The starting design is an 83-residue minibinder that rests its second and third helices against DOPA 4,5-dioxygenase from Pseudomonadota.

Target: MKLDPEAIGEFHAHVYYDEASRPRAAALREAIVGRFGEAVRMGRWRDQPVGPHPQAMYQVVFPAALFGEIVPWLMASRDGLDVLVHPSSGLSDLLDHSAGAIWLGRSLSLDLSAFKREAAAD

Starting design: QLFSILFKGKGKPTEKERIAYRKIFRRLERSVSRVALKLSKEKRREAYALLDAFEDALAEGTFSMSPAEAEKMAKEYRAYLAQ

Predicted complex (target, then binder):
Amino acid sequence: MKLDPEAIGEFHAHVYYDEASRPRAAALREAIVGRFGEAVRMGRWRDQPVGPHPQAMYQVVFPAALFGEIVPWLMASRDGLDVLVHPSSGLSDLLDHSAGAIWLGRSLSLDLSAFKREAAAD
Amino acid sequence: QLFSILFKGKGKPTEKERIAYRKIFRRLERSVSRVALKLSKEKRREAYALLDAFEDALAEGTFSMSPAEAEKMAKEYRAYLAQ
């Protein structure tokens, strides 16, 4: 199973933080809202790890058409925070978070176990 | 806030149910994203609140409706957004 580049209509960005960096994550969050407004959907603060994410984060959902603007902006504006960008393909959460993943800064170890079980059951 | 009660419940879903809920959520999320900029501000806020409530239920591992009921609700909501 492979991602289809013509079918990817949206992406997620996950901004990771911890207790010390949360103020910087908050500043980045406000900057994203100010710059992109209703073109993005801001997820809630997840101060405890959820899903595959190994630490606190919030997500930003954006359309593929915005990719060429928001990704370079994040590269310049992330202020040292690590950011995962991945497609939301509708095909495979496993592929979205593995083969499709882009890391701005350090890559973190995602817990993909649930996605691997889902892929095996398909 | 409007949809927060729909997804709060008791009991933990099985792994199979969690997979089903996650697939339903992703499909709904993609549908909302495709039309978000064409929706009125009011419909957009409503759609985002629904996604937030669903995502909270996924994170907490608690649902008040079965996967079949969630699928039906999501399908009907997608049809509502198309109006």

All structures and outcomes here are computational predictions about the interface, not measurements.

Helix 2 pairs binder R22 and R26 with target D93, while helix 3 presents acidic side chains to target R41, R44 and R46. Each design is made from, and compared with, the best design so far, and only improvements are carried forward.

Problem: Does Y48H/D52N strengthen the binder's hold on the target?

Solution: Yes, predicted binding strengthens. On helix 3, H48 still lies against target R41. N52 trades a salt bridge for hydrogen bonds to target R41 and the M42 backbone. An amide can donate hydrogen bonds as well as accept them, which may suit this site, though neither mutation is tested alone. Both are carried forward.

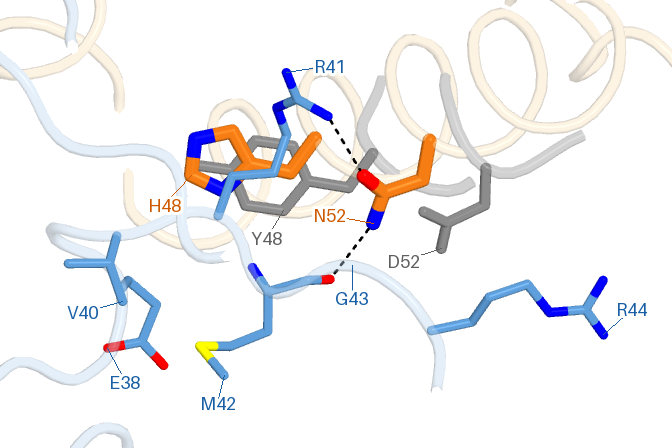
Y48H/D52N near target R41 and M42, with old side chains gray, new ones orange and target residues blue. Dashes in these pictures mark polar contacts in a single prediction; only those that persist from model to model count as bonds in the text.

Problem: Would I19R/E29Q/L51F be a step backward?

Solution: Yes, predicted binding worsens greatly. Binder R19 and F51 keep their predecessors' partners, but neutral Q29 on helix 2 loses the salt bridge to target R41 and hydrogen bonds to H12 and S88, the likeliest cause.

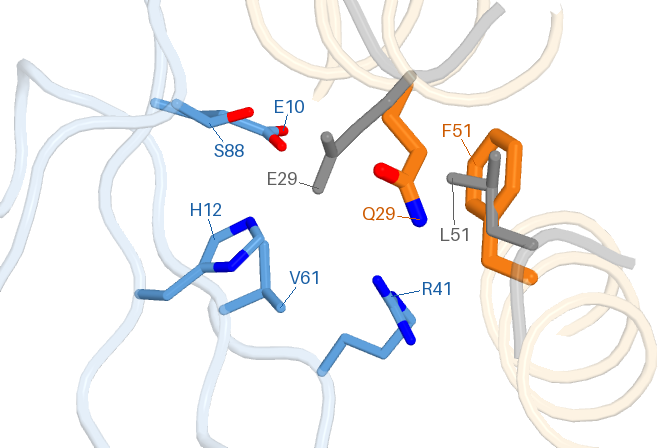
E29Q/L51F near target H12, R41 and S88.

Problem: Is the interaction likely to be reinforced by H48Y/N52Y/E55K?

Solution: No, it is predicted to be severely undermined. The binder cannot be placed reliably, so its new contacts are unknown. All three original residues meet target R41, which a lysine might repel and tyrosines might crowd.

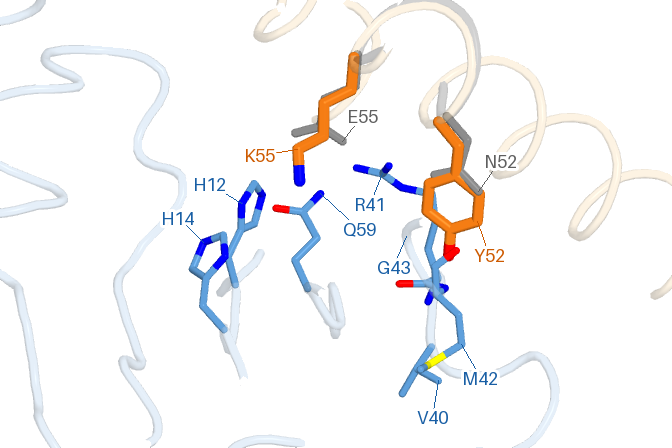
N52Y/E55K overlaid on the earlier pose, near target R41, M42 and Q59.

Problem: Is complex formation favoured or disfavoured by R26A/L51Y?

Solution: Strongly disfavoured in the prediction, which finds no trustworthy arrangement. Alanine cannot reproduce binder R26's salt bridge to target D93, and tyrosine may be too bulky beside target R41.

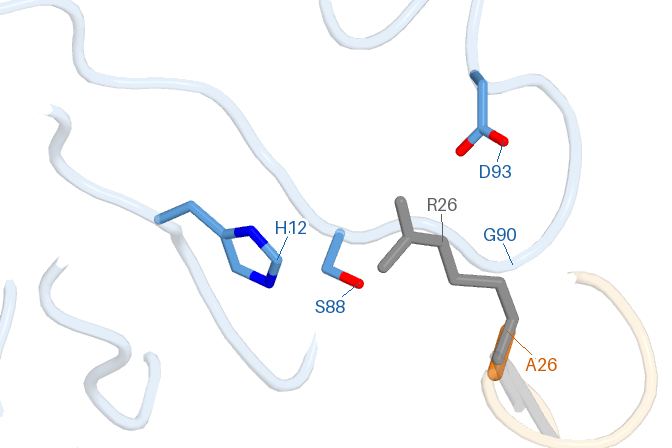
R26A overlaid on the earlier pose, near target G90 and D93.

Problem: Does F25H/A36I/A59I reduce the binder's hold?

Solution: No, the predicted hold becomes firmer. I36 on helix 2 gains contact with target P63, and I59 on helix 3 settles against target R46 and V50. Binder position 25 still only grazes target R41, so the added hydrophobic contact seems the likelier benefit. All three mutations are carried forward.

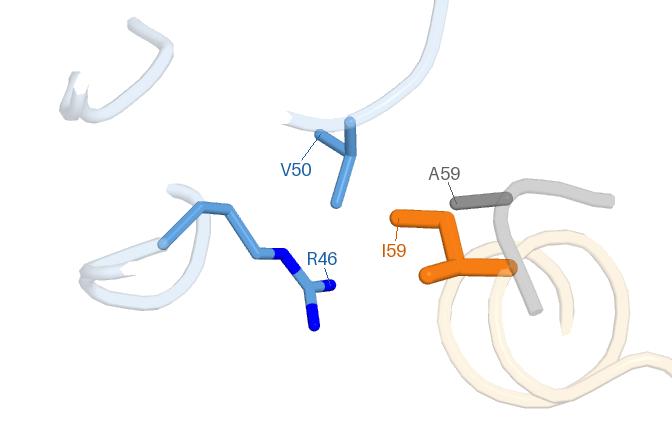
A59I beside target R46 and V50.

Problem: Does I19Q/R22L/R30I strengthen binding?

Solution: No, predicted binding gets weaker. Along helix 2, Q19 loses a marginal contact, L22 gives up salt bridges to target D93 and E118, and I30 drops the hydrogen bond to target A7's backbone. This acidic region probably prefers the arginines.

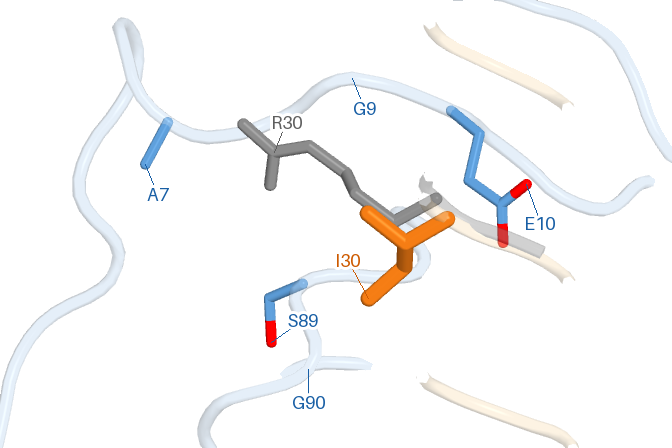
R30I near target A7, E10 and G90.

Problem: Would H25E/L37F set the binder back?

Solution: Yes, modelled binding worsens. On helix 2, E25 gains a salt bridge to target R41, and F37 reaches target A39 as well as P63. However, binder S33 and I36 lose their contacts, suggesting that the ring displaces its neighbours.

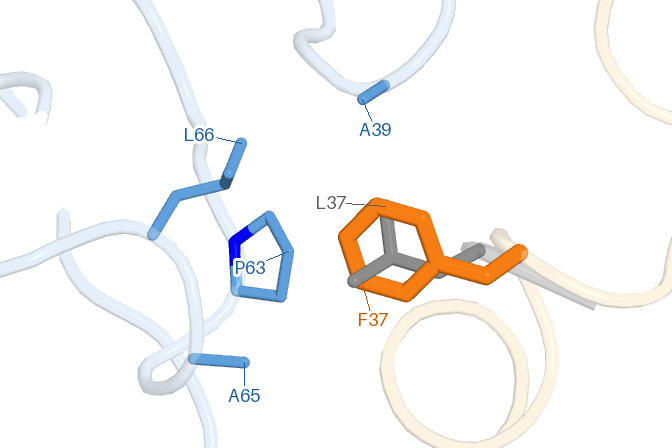
L37F near target A39 and P63.

Problem: Is K41W/L51D/D56E likely to reinforce the interaction?

Solution: No, it is predicted to suffer badly. On helix 3, W41 and E56 keep the same partners, and D51 adds a salt bridge to target R41. Binder R45 loses its bridge to target E38, however, and removing water from around D51 may cost more than its pairing returns.

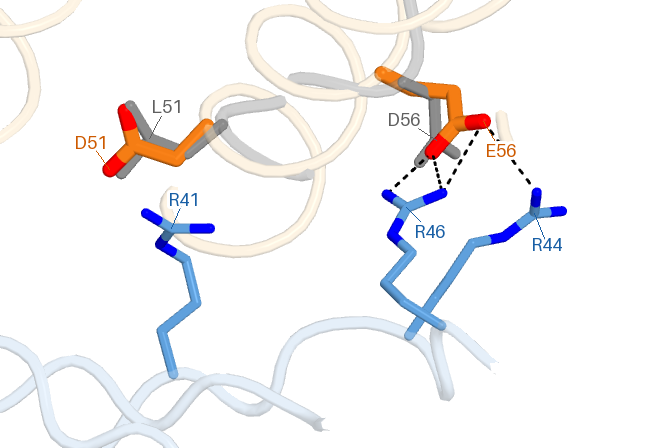
L51D/D56E near target R41, R44 and R46.

Problem: Does I5V/K8P favour or disfavour complex formation?

Solution: Neither; predicted formation is about the same. These positions, in binder helix 1 and a loop, make no lasting target contact before or after.

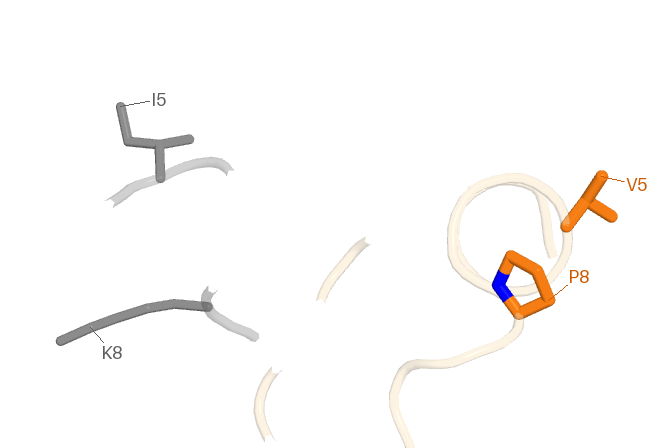
I5V/K8P with the old binder overlaid on the new pose and no target residue nearby.

Problem: Does R30V/N52D loosen the binder's hold?

Solution: Yes, the predicted hold is greatly reduced. Binder V30 still touches target E10, and D52 forms a salt bridge with target R41, but the backbone hydrogen bonds to target A7 and M42 vanish. Charge pairing apparently does not replace them.

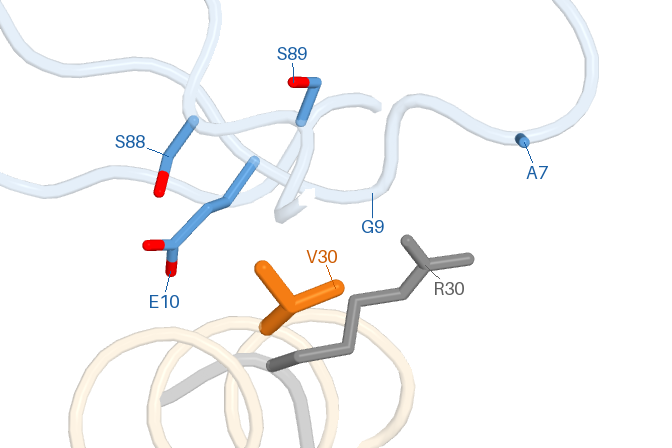
R30V near target A7 and E10.

Problem: Does E29R/R30V/R45K strengthen the hold?

Solution: No, predicted binding weakens. Binder R29 pairs with target E10 and D93 instead of R41, while binder R22 loses D93, perhaps through competition. V30 also forfeits the bond to target A7, and K45 on helix 3 lets go of target E38.

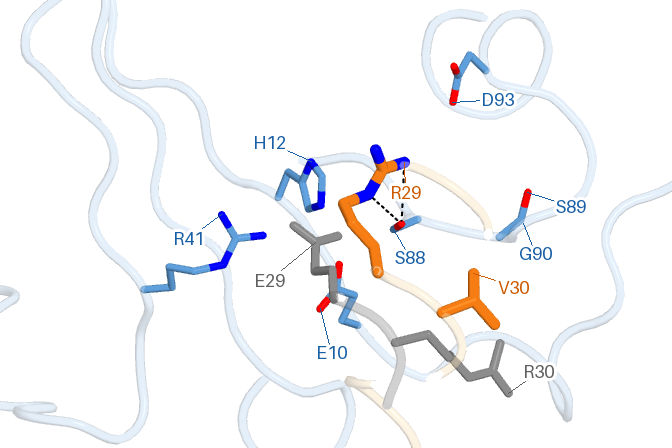
E29R/R30V near target E10, R41 and D93.

Problem: Would K23R/A53N be a step backward?

Solution: No, the prediction is more like standing still. Two previously unengaged binder positions gain partners: R23 forms a salt bridge with target D122, and N53 hydrogen-bonds to target R44. These contacts alone do not explain the flat result.

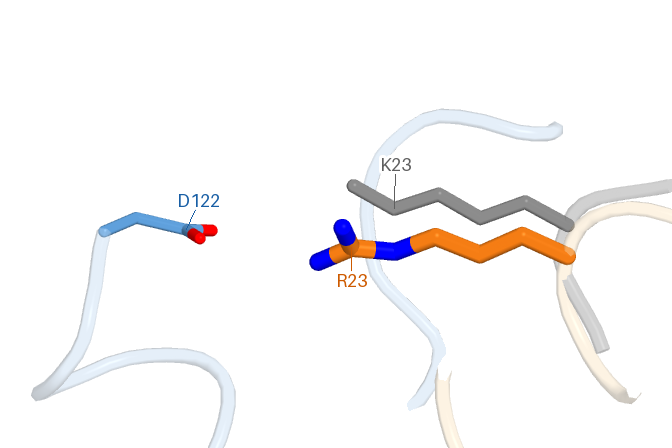
K23R beside target D122.

Problem: Is the interaction likely to be reinforced by L37Y/R44Q?

Solution: No, it is expected to weaken sharply. Binder Y37 stays against target P63, but binder I36 loses that contact, again suggesting crowding by a ring. On helix 3, the shorter, neutral Q44 only brushes target E38.

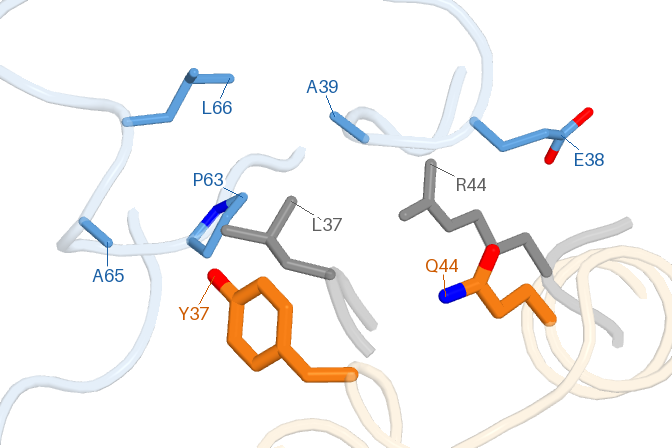
L37Y/R44Q near target E38 and P63.

Problem: Is complex formation favoured or disfavoured by R44M/E55D?

Solution: Disfavoured, as modelled. Binder M44 keeps touching target E38 but offers no positive charge. D55 on helix 3 retains the salt bridge to target R41 yet loses the hydrogen bond to Q59, probably for lack of reach.

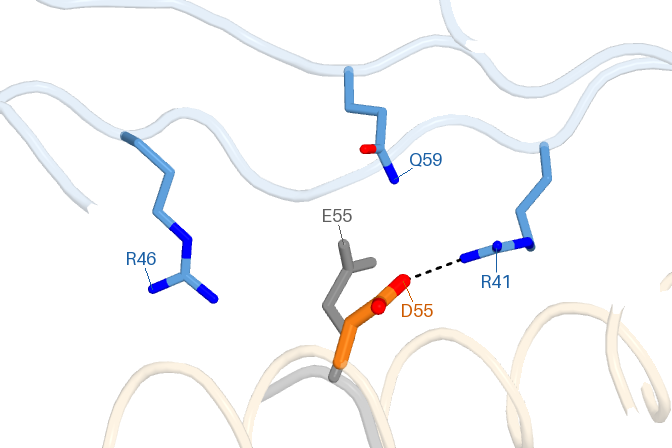
E55D near target R41 and Q59.

Problem: Does H48N/N52D/R78E reduce the binder's hold?

Solution: Yes, the predicted hold falls steeply. Binder N48 and D52 lose backbone hydrogen bonds to target E38 and M42, and D52's salt bridges to target R41 and R44 seemingly cannot compensate. Position 78, on helix 4, stays out of the interface.

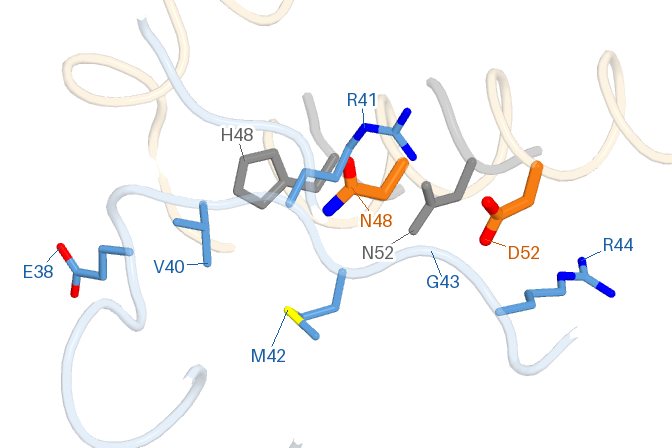
H48N/N52D near target E38, R41 and M42.

Problem: Does E29R/E55D strengthen binding?

Solution: No, predicted binding gets much weaker. Binder R29 keeps the bond to target S88 and gains D93, but abandons H12, R41 and V61. Binder D55 again misses target Q59, so both mutations may contribute.

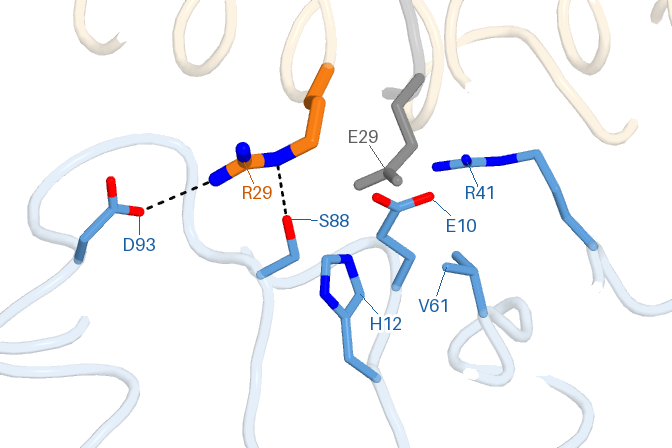
E29R near target H12, R41, S88 and D93.

Problem: Would R44N/I59Y set the binder back?

Solution: Yes, computed binding worsens. Binder N44 hydrogen-bonds to target E38's backbone, and Y59 adds target G51 to R46 and V50. Binder H48 loses some contact with target E38, but the contacts offer no clear explanation.

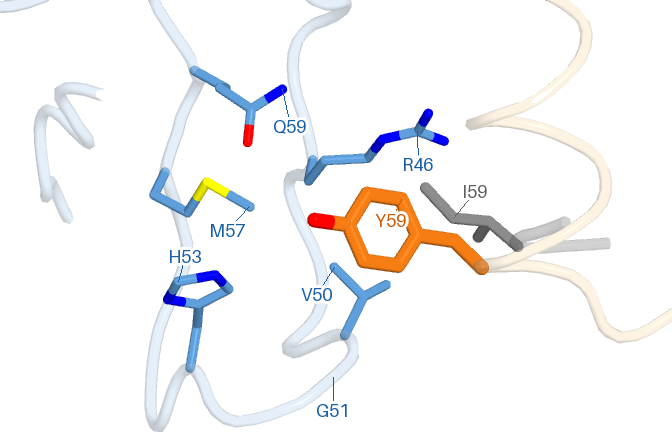
I59Y near target R46, V50 and G51.

Problem: Is E29D/S33T/L51K likely to reinforce the interaction?

Solution: No, it is predicted to be heavily undermined. Binder T33 gains contacts around target E10, but the shorter D29 loses target H12, V61 and S88. Binder K51 also puts positive charge beside target R41, where repulsion is plausible.

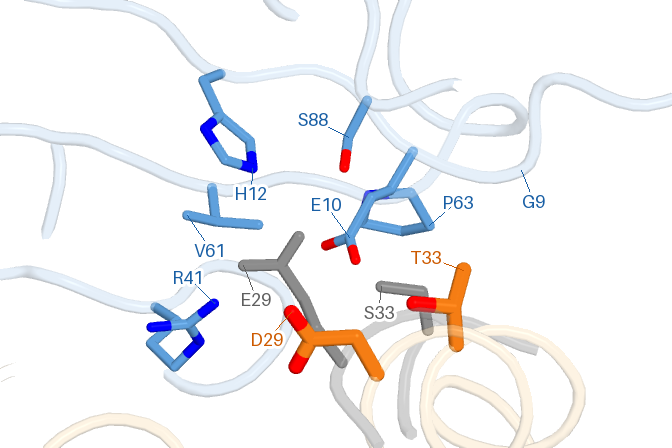
E29D/S33T near target E10, H12 and S88.

The best design overall carries F25H/A36I/Y48H/D52N/A59I and is predicted to bind far better than the start, with a confidently modelled interface.

Final design: QLFSILFKGKGKPTEKERIAYRKIHRRLERSVSRVILKLSKEKRREAHALLNAFEDALIEGTFSMSPAEAEKMAKEYRAYLAQ

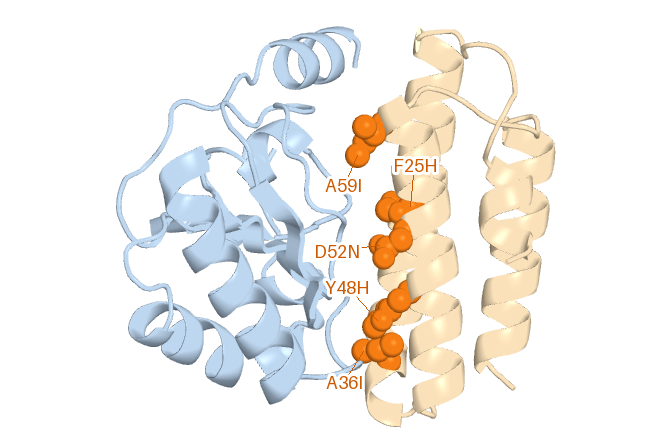
The final complex, with the target pale blue, the binder pale orange and mutated side chains as orange spheres.

The predictions favour a binder that surrounds target R41 with E29, H48, L51, N52 and E55. The glutamates appear to supply both charge and reach, the histidine and asparagine bond to the target backbone, and the leucine provides uncharged contact. Around this centre, they favour arginines at binder 22, 26 and 30 facing target D93, E118 and E10, arginines at 44 and 45 beside target E38, and an acid at 56 facing target R44 and R46. Aliphatic side chains suit binder 36 and 37 against target P63, and 59 against target V50.

Because the mutations come in groups, individual preferences remain inferences. The predictions nevertheless argue against shortening or reversing the charge of either key glutamate, placing aromatic rings at binder 37 or 51, putting a charge at 51, or trading backbone hydrogen bonds for extra salt bridges.